The starting design was an antibody Fv modelled against an Asp23/Gls24 family envelope stress response protein from Nonomuraea jabiensis. It sat across a helix, a neighbouring strand and the loop joining them.

Target: MAGLSGGLFGTVATYLPGRRLTGVSVNDRAVEIAIVATMERPLTETADEVRRAVTDLAGERRVNVRIDDIVEGP

Starting design: VH: EVQLEESGPELVRPGTSVKISCKASGYTFTSRAIGWVKQRPGHGFEWIGDIAPRSGDTTNNEKFRGKAILTADTSSSTAYMQLSSLTSEDSAVYFCARFDPFTNGFDYWGQGTSVTVSS VL: DIVLTQAAFSNPVTLGASASISCRSSKSVRQNPVENSLYWYLQKPGQSPQLLIYQASRLASGAPDRFSGSGSGTDFTLRISRVEAEDVGVYYCAQNLEEPLTFGGGTKLEIK

Folding the sequences together gives this model.
């Protein structure tokens, strides 16, 4: 598992190229990933893509997705 | 393929302890948490807790504080649950299950270990 | 603790028909506009549970696409189209929004 101290936002961003990452929060139980989603795709698919991208990083933790904004297009 | 193999059935006397094992294979043992779940007729499923095998850190249901202790041995890819001070209320089937961060659910389950506490 | 309520038995269904199983949560399990921390497991006779549906509506890997989930907040439904004999078992909903993780009491699928 990656996820050494410091640079958590940058580490997560490496797993999510091309996504608008707006925040990362980690505690001993969960990783919360905040993004800006697009209207062009179903939000459930967007959430699953985030979960898939960070599954190995999260390891023992839940992955929670927060959607901070929804914009029209790419 | 991912497999979780639990130890065999236990018939034990009240007031004693029992230790159930859960041997993992088919994936990197330290990459996922292992949860433990109790199943009794009429009480459904009860979550006992989870263990992170790499660190040994646990998350525990308060209802099982002092009853269940979760440990892991990374060299044998085996998780353990020890139940202490056994009473008839501890008679149940106990499952280990792998936590999946993708779904936030348990994606693979052991076959279950029956514990029967009798005098 | 979040309580999940299920009827103990489904309405009996003939093979090939559709079935629905309900789960009600004592408090909302919504995580975001489209995800609810609600899960469906099937325990077939003599077997361990298997995950069918995650996040209320997403089909788990290896689950037949005859299974679908719907609902949001506190009321959830598992639907089974074209019920097969292998679908016999007890269906449990579960939540992982907050600890302790909790399960519904289970609904037994009956085939007439």
């Amino acid at each position: 598992m990656a996820g050494l101290s410091g640079g958590l936002f940058g580490t997560v961003a490496t797993y999510l190229p091309g996504r608008r990452l707006t925040g990362v929060s980690v505690n001993d139980r969960a990783v919360e990933i905040a993004i800006v989603a697009t209207m062009e795709r179903p939000l459930t698919e967007t959430a699953d893509e985030v979960r898939r991208a960070v599954t190995d990083l999260a390891g023992e933790r839940r992955v929670n997705v927060r959607i901070d904004d929804i914009v029209e297009g790419p | 393929e991912v497999q979780l193999e639990e130890s065999g059935p236990e018939l034990v006397r009240p007031g004693t302890s029992v230790k159930i094992s859960c041997k993992a294979s088919g994936y990197t043992f330290t990459s996922r948490a292992i949860g433990w779940v109790k199943q009794r007729p009429g009480h459904g499923f009860e979550w006992i807790g989870d263990i992170a095998p790499r660190s040994g850190d646990t998350t525990n249901n308060e209802k099982f504080r002092g009853k269940a202790i979760l440990t892991a041995d990374t060299s044998s890819s085996t998780a353990y649950m020890q139940l202490s001070s056994l009473t008839s209320e501890d008679s149940a089937v106990y499952f280990c299950a792998r936590f999946d961060p993708f779904t936030n659910g348990f994606d693979y389950w052991g076959q279950g270990t029956s514990v029967t506490v009798s005098s | 603790d979040i309580v999940l309520t299920q009827a103990a038995f489904s309405n009996p269904v003939t093979l090939g028909a559709s079935a629905s199983i309900s789960c009600r949560s004592s408090k909302s399990v919504r995580q975001n506009p489209v995800e609810n921390s609600l899960y469906w497991y099937l325990q077939k006779p003599g077997q361990s549970p298997q995950l069918l549906i995650y996040q209320a509506s997403r089909l788990a890997s290896g689950a037949p696409d005859r299974f679908s989930g719907s609902g949001s907040g506190t009321d959830f439904t598992l639907r089974i189209s074209r019920v097969e004999a292998e679908d016999v078992g007890v269906y449990y909903c579960a939540q992982n929004l907050e600890e302790p993780l909790t399960f519904g009491g289970g609904t037994k699928l009956e085939i007439k």

Every structure here was predicted, and every effect on binding is a computed judgement of the modelled interface, not a measurement. Numbering runs sequentially along each chain. Binder residues are labelled heavy or light, and the other numbered residues are the target's.

Heavy CDR-H3 lay along the helix, with heavy Phe102 against Asp48, Arg51 and Arg52, and heavy Pro101 near the helix's end. Light CDR-L1 reached Leu43, Thr44 and the strand, while light CDR-L3 met Arg29 and Arg62. Each variant was compared with the incumbent, the best design up to that point.

The first variant put leucine in place of heavy Phe102 in CDR-H3, and it ranked worse. Leucine still lay against Arg51 and Arg52 but no longer reached Asp48. Heavy Pro101 also lost Thr55 and Gly59, and heavy Arg32 lost its salt bridge to Asp56. A flat ring may seat this loop on the helix better than a branched side chain does.

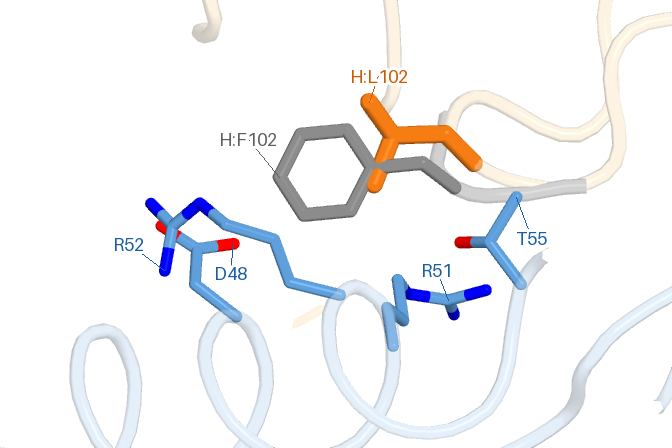
Leucine in place of heavy Phe102 beside Asp48, Arg51, Arg52 and Thr55, with the old side chain gray, the new one orange and target residues blue. Each close-up shows one of several predicted models, with close polar atoms joined by dashes; only those that persist from model to model count as bonds in the text.

With glycine in place of heavy Ala52 in CDR-H2 and histidine in place of heavy Phe102, the modelled interface improved. Histidine kept the phenylalanine's packing and added a hydrogen bond to Asp48, as a polar ring can. Glycine gave up most of the alanine's contact with Glu60, but heavy Ser55 gained a hydrogen bond to that residue. Either swap could have helped, and both went into the new incumbent.

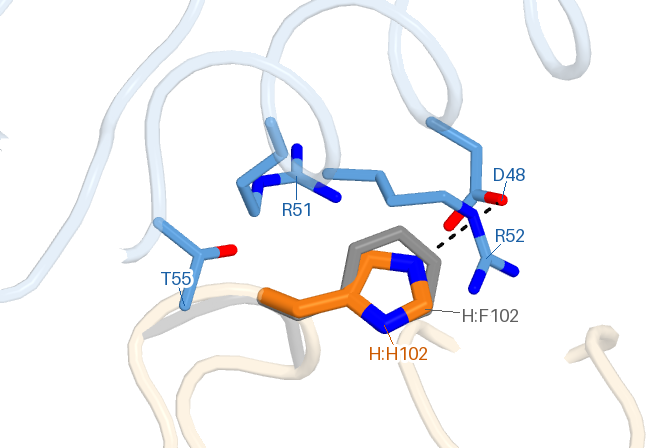
Histidine in place of heavy Phe102, with Asp48, Arg51, Arg52 and Thr55.

Phenylalanine in place of light Ser37 in CDR-L1 lowered predicted affinity. The serine had made no consistent contact, and the ring only grazed Asn64, while light Gln31 lost its packing there. The added bulk probably disturbed the loop without finding a surface to cover.

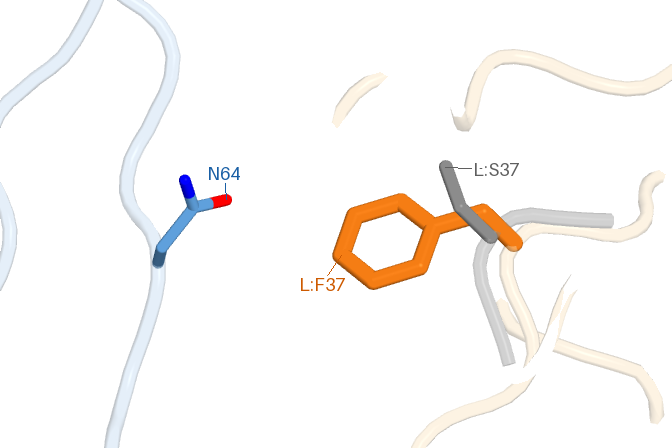
Phenylalanine in place of light Ser37, with Asn64.

In CDR-L3, arginine in place of light Asn96 and isoleucine in place of light Glu99 ranked far worse. A hydrogen bond to Arg62 gave way to a positive charge beside it, and the salt bridge to Arg29 disappeared. Both swaps look ill suited to a basic patch, though their shares of the loss are unknown.

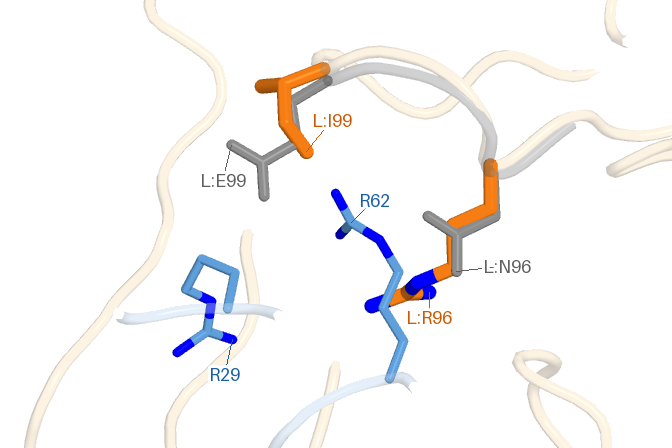
Arginine in place of light Asn96 and isoleucine in place of light Glu99, with Arg29 and Arg62.

The next variant combined alanine in place of heavy His102, arginine in place of light Gln31 in CDR-L1 and phenylalanine in place of light Arg58 in CDR-L2. The modelled interface deteriorated. Alanine lost Asp48 and the packing on Arg51, although its backbone bonded to the latter. The new arginine added a hydrogen bond to Asn64, and the phenylalanine traded a salt bridge with Asp48 for broader packing on Thr44, Glu45 and Asp48. Losing the histidine was a plausible cause, but this variant alone could not establish that.

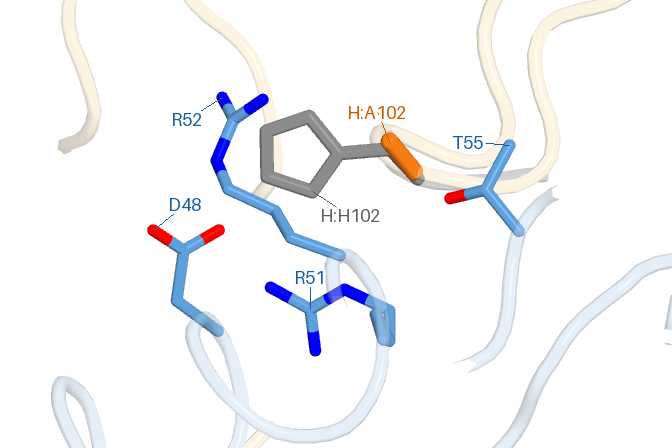
Alanine in place of heavy His102, with Asp48, Arg51, Arg52 and Thr55.

Predicted affinity was far lower with leucine in place of heavy His102. All contact between this position and Asp48 vanished, heavy Pro101 slipped off Thr55 and Ala58, and heavy Arg32 parted from Asp56. This resembled the earlier leucine result, suggesting that the residue here also positions its neighbours.

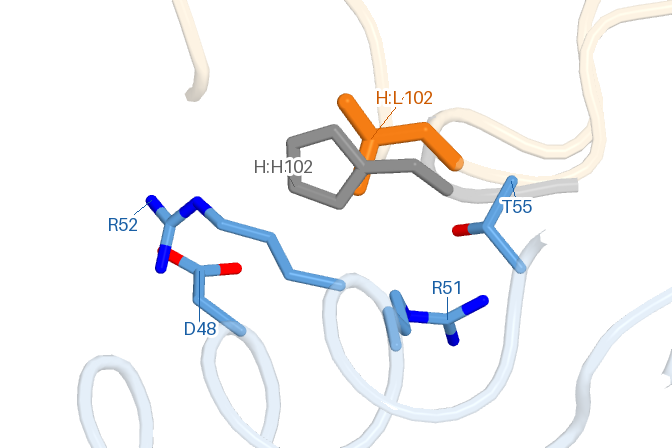
Leucine in place of heavy His102, with Asp48, Arg51, Arg52 and Thr55.

Lysine in place of heavy Arg32 in CDR-H1, leucine in place of heavy Asp100 in CDR-H3 and isoleucine in place of light Arg58 together ranked about the same, so the incumbent stayed. The salt bridges to Asp56 and Asp48 went, though isoleucine still rested on Asp48. Heavy position 100 had hardly touched the target and now made no lasting contact. Heavy His102 also left Asp48, while new hydrogen bonds formed to Arg51, Arg52 and Thr55. These may have compensated, and neither salt bridge appeared indispensable.

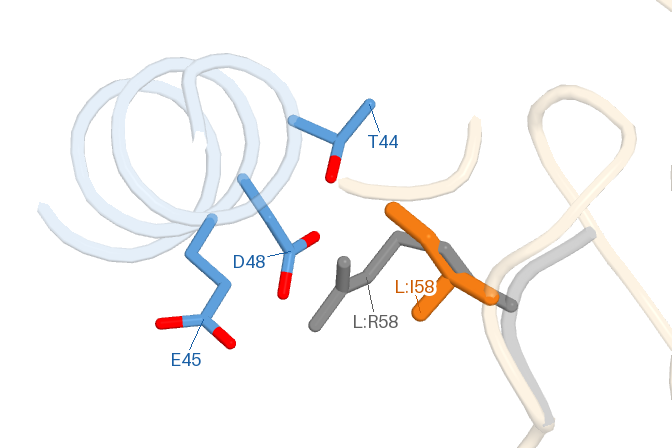
Isoleucine in place of light Arg58, with Thr44, Glu45 and Asp48.

A variant with lysine in place of heavy Pro101 in CDR-H3 and alanine in place of light Glu35 in CDR-L1 ranked far worse. Proline had fitted against Thr55, Ala58 and Gly59, and glutamate had touched Ala47 and paired with Arg51. The variant could not be placed reliably on the target, so its contacts are unknown. Replacing a compact, rigid residue with a long, charged one may have unsettled CDR-H3, but the alanine could also have contributed.

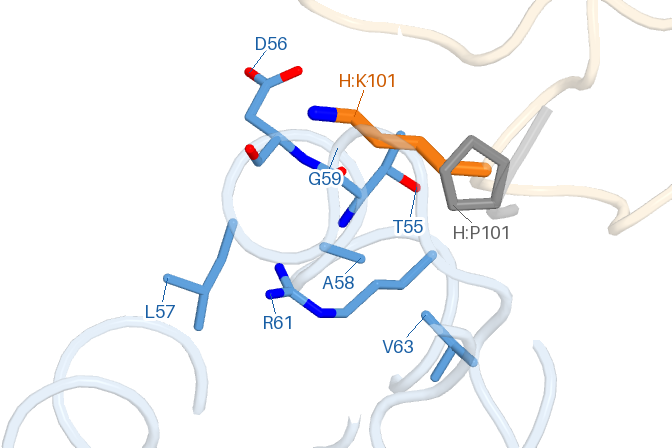
Lysine in place of heavy Pro101, overlaid on the earlier design's pose, with the target's Thr55 to Gly59, Arg61 and Val63.

Asparagine in place of heavy Gly52 and aspartate in place of light Glu99 left predicted affinity essentially unchanged. Asparagine packed on Glu60 and hydrogen-bonded to it, but heavy Ser55 lost its own bond there. Aspartate kept the Arg29 salt bridge and added one to Arg62, so the shorter acid seemed adequate for this patch. Neither swap was carried forward.

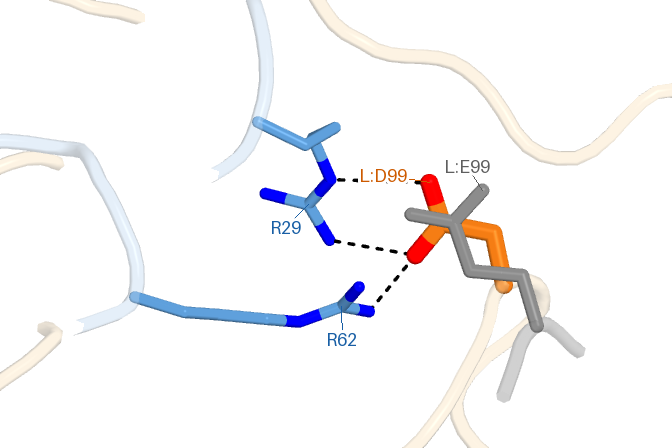
Aspartate in place of light Glu99, with Arg29 and Arg62.

Within CDR-H3, histidine in place of heavy Asp100, with glutamine in place of both heavy Pro101 and heavy Thr103, made the modelled interface deteriorate sharply. The new residues at heavy positions 100 and 103 had no consistent target partner. Glutamine at heavy position 101 bonded to the Gly59 backbone but lost the proline's packing. Heavy His102 also left Asp48, and heavy Arg32 left Asp56. The loop's shape was probably altered, though no single swap can be blamed.

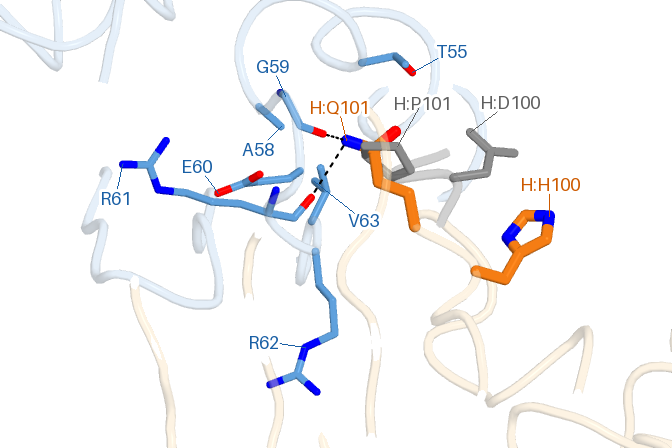
Glutamine in place of heavy Pro101 and histidine in place of heavy Asp100, with Thr55 and the target's Ala58 to Val63.

Another variant carried tryptophan in place of heavy Phe99 in CDR-H3, proline in place of light Val34 in CDR-L1 and leucine in place of light Gln55 in CDR-L2. It ranked far worse. The original residues had rested on Arg62, on Leu43 and Thr44, and on Arg51, respectively. No dependable binding pose emerged, so contacts cannot explain the result. Crowding by the larger ring and a backbone constrained by proline are both possibilities.

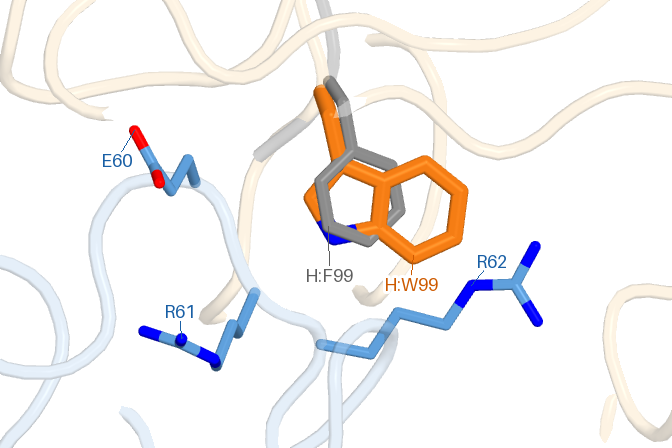
Tryptophan in place of heavy Phe99, with Glu60, Arg61 and Arg62.

Arginine in place of light Gln31, isoleucine in place of light Pro33 in CDR-L1 and phenylalanine in place of light Arg58 raised predicted affinity, giving a new incumbent. Arginine hydrogen-bonded to Asn64, despite lying near the like-charged Arg62. Phenylalanine again spread over Thr44, Glu45 and Asp48. Isoleucine only brushed Leu43 and Thr44, where proline had made no regular contact, but neighbouring light Val34 gained Ala47 and Ile67. Broader nonpolar packing may explain the gain. The same arginine and phenylalanine had appeared in a losing variant, but that one lacked both heavy His102 and the isoleucine.

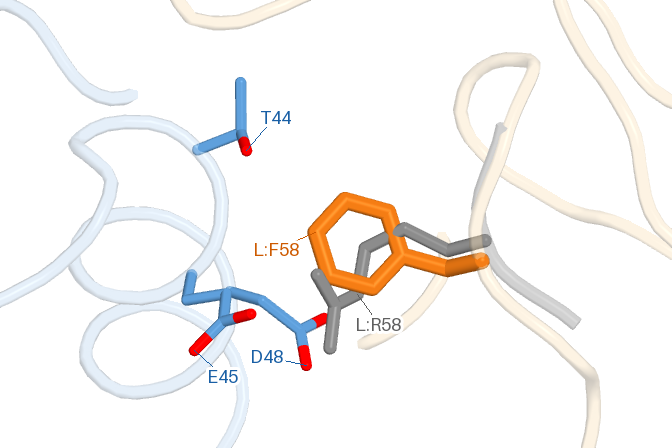
Phenylalanine in place of light Arg58, with Thr44, Glu45 and Asp48.

With arginine in place of heavy His102 and phenylalanine in place of light Asn96, the design ranked worse. Arginine formed a salt bridge to Asp48 but lost the packing on Arg51 and brought positive charge close to Arg52. Phenylalanine kept the backbone hydrogen bond to Arg62, while heavy Asn104 lost its packing there. Reaching Asp48 was apparently not enough, although either swap could have caused the drop.

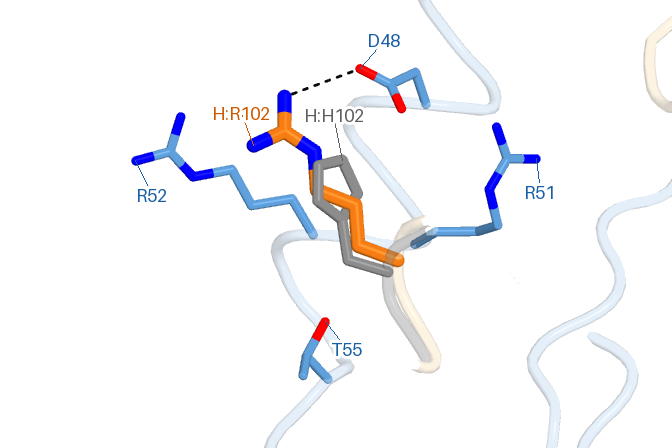
Arginine in place of heavy His102, with Asp48, Arg51, Arg52 and Thr55.

Alanine in place of heavy His102, this time alone, lowered predicted affinity. It kept the backbone bond to Arg51 and contact with Arg52, but lost the hydrogen bonds to Asp48 and Thr55 and the packing on Arg51. This isolated the histidine's advantage over alanine and supported the suspicion about the earlier combination.

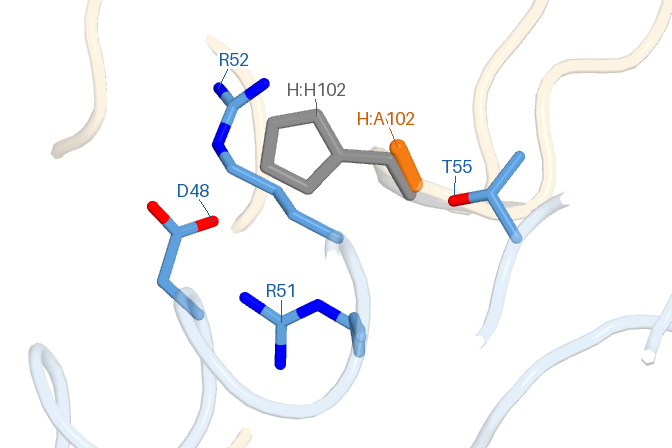
Alanine in place of heavy His102, with Asp48, Arg51, Arg52 and Thr55.

The modelled interface improved with aspartate in place of light Glu35, and this variant became the incumbent. Glutamate had paired with Arg51, packed on Asn64 and Val65, and bonded to the Val65 backbone, whereas aspartate only grazed Asn64. Those losses do not explain an improvement. However, light Ile33 gained Ile67 and light Val34 gained Val65, so the shorter side chain may have let CDR-L1 settle onto the nonpolar surface.

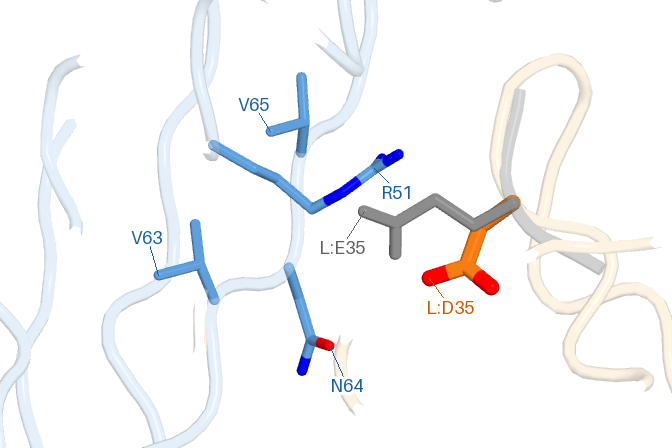
Aspartate in place of light Glu35, with Arg51, Val63, Asn64 and Val65.

That design was the best overall, ranking far better than the start with a confidently predicted interface. It carried heavy Gly52 and His102, and light Arg31, Ile33, Asp35 and Phe58.

Final design: VH: EVQLEESGPELVRPGTSVKISCKASGYTFTSRAIGWVKQRPGHGFEWIGDIGPRSGDTTNNEKFRGKAILTADTSSSTAYMQLSSLTSEDSAVYFCARFDPHTNGFDYWGQGTSVTVSS VL: DIVLTQAAFSNPVTLGASASISCRSSKSVRRNIVDNSLYWYLQKPGQSPQLLIYQASFLASGAPDRFSGSGSGTDFTLRISRVEAEDVGVYYCAQNLEEPLTFGGGTKLEIK

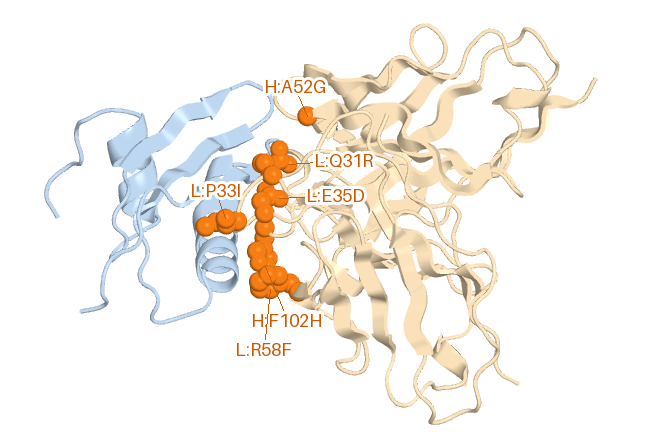
The whole final complex, with the target pale blue, the binder pale orange and side chains that differ from the start as orange spheres.

Against this target, the predictions favor a polar ring at heavy position 102, where histidine lay against Arg51 and Arg52 while hydrogen-bonding to Asp48. Leucine and alanine each did worse there alone, and arginine did worse in combination. They also favor keeping compact heavy Pro101 against the helix's end, although it was never replaced by itself.

On the light chain, the favored design set nonpolar side chains at positions 33 and 34 against the patch formed by Leu43, Ala47, Val65 and Ile67, with a short acid at 35 and an aromatic ring at 58 over Thr44, Glu45 and Asp48. For Arg29 and Arg62, the predictions favor an acid of either length at light position 99 and the neutral, polar asparagine at light position 96. They argue against making CDR-L3 more positive, adding bulk at light position 37, or exchanging close packing for an extra polar contact in CDR-H3.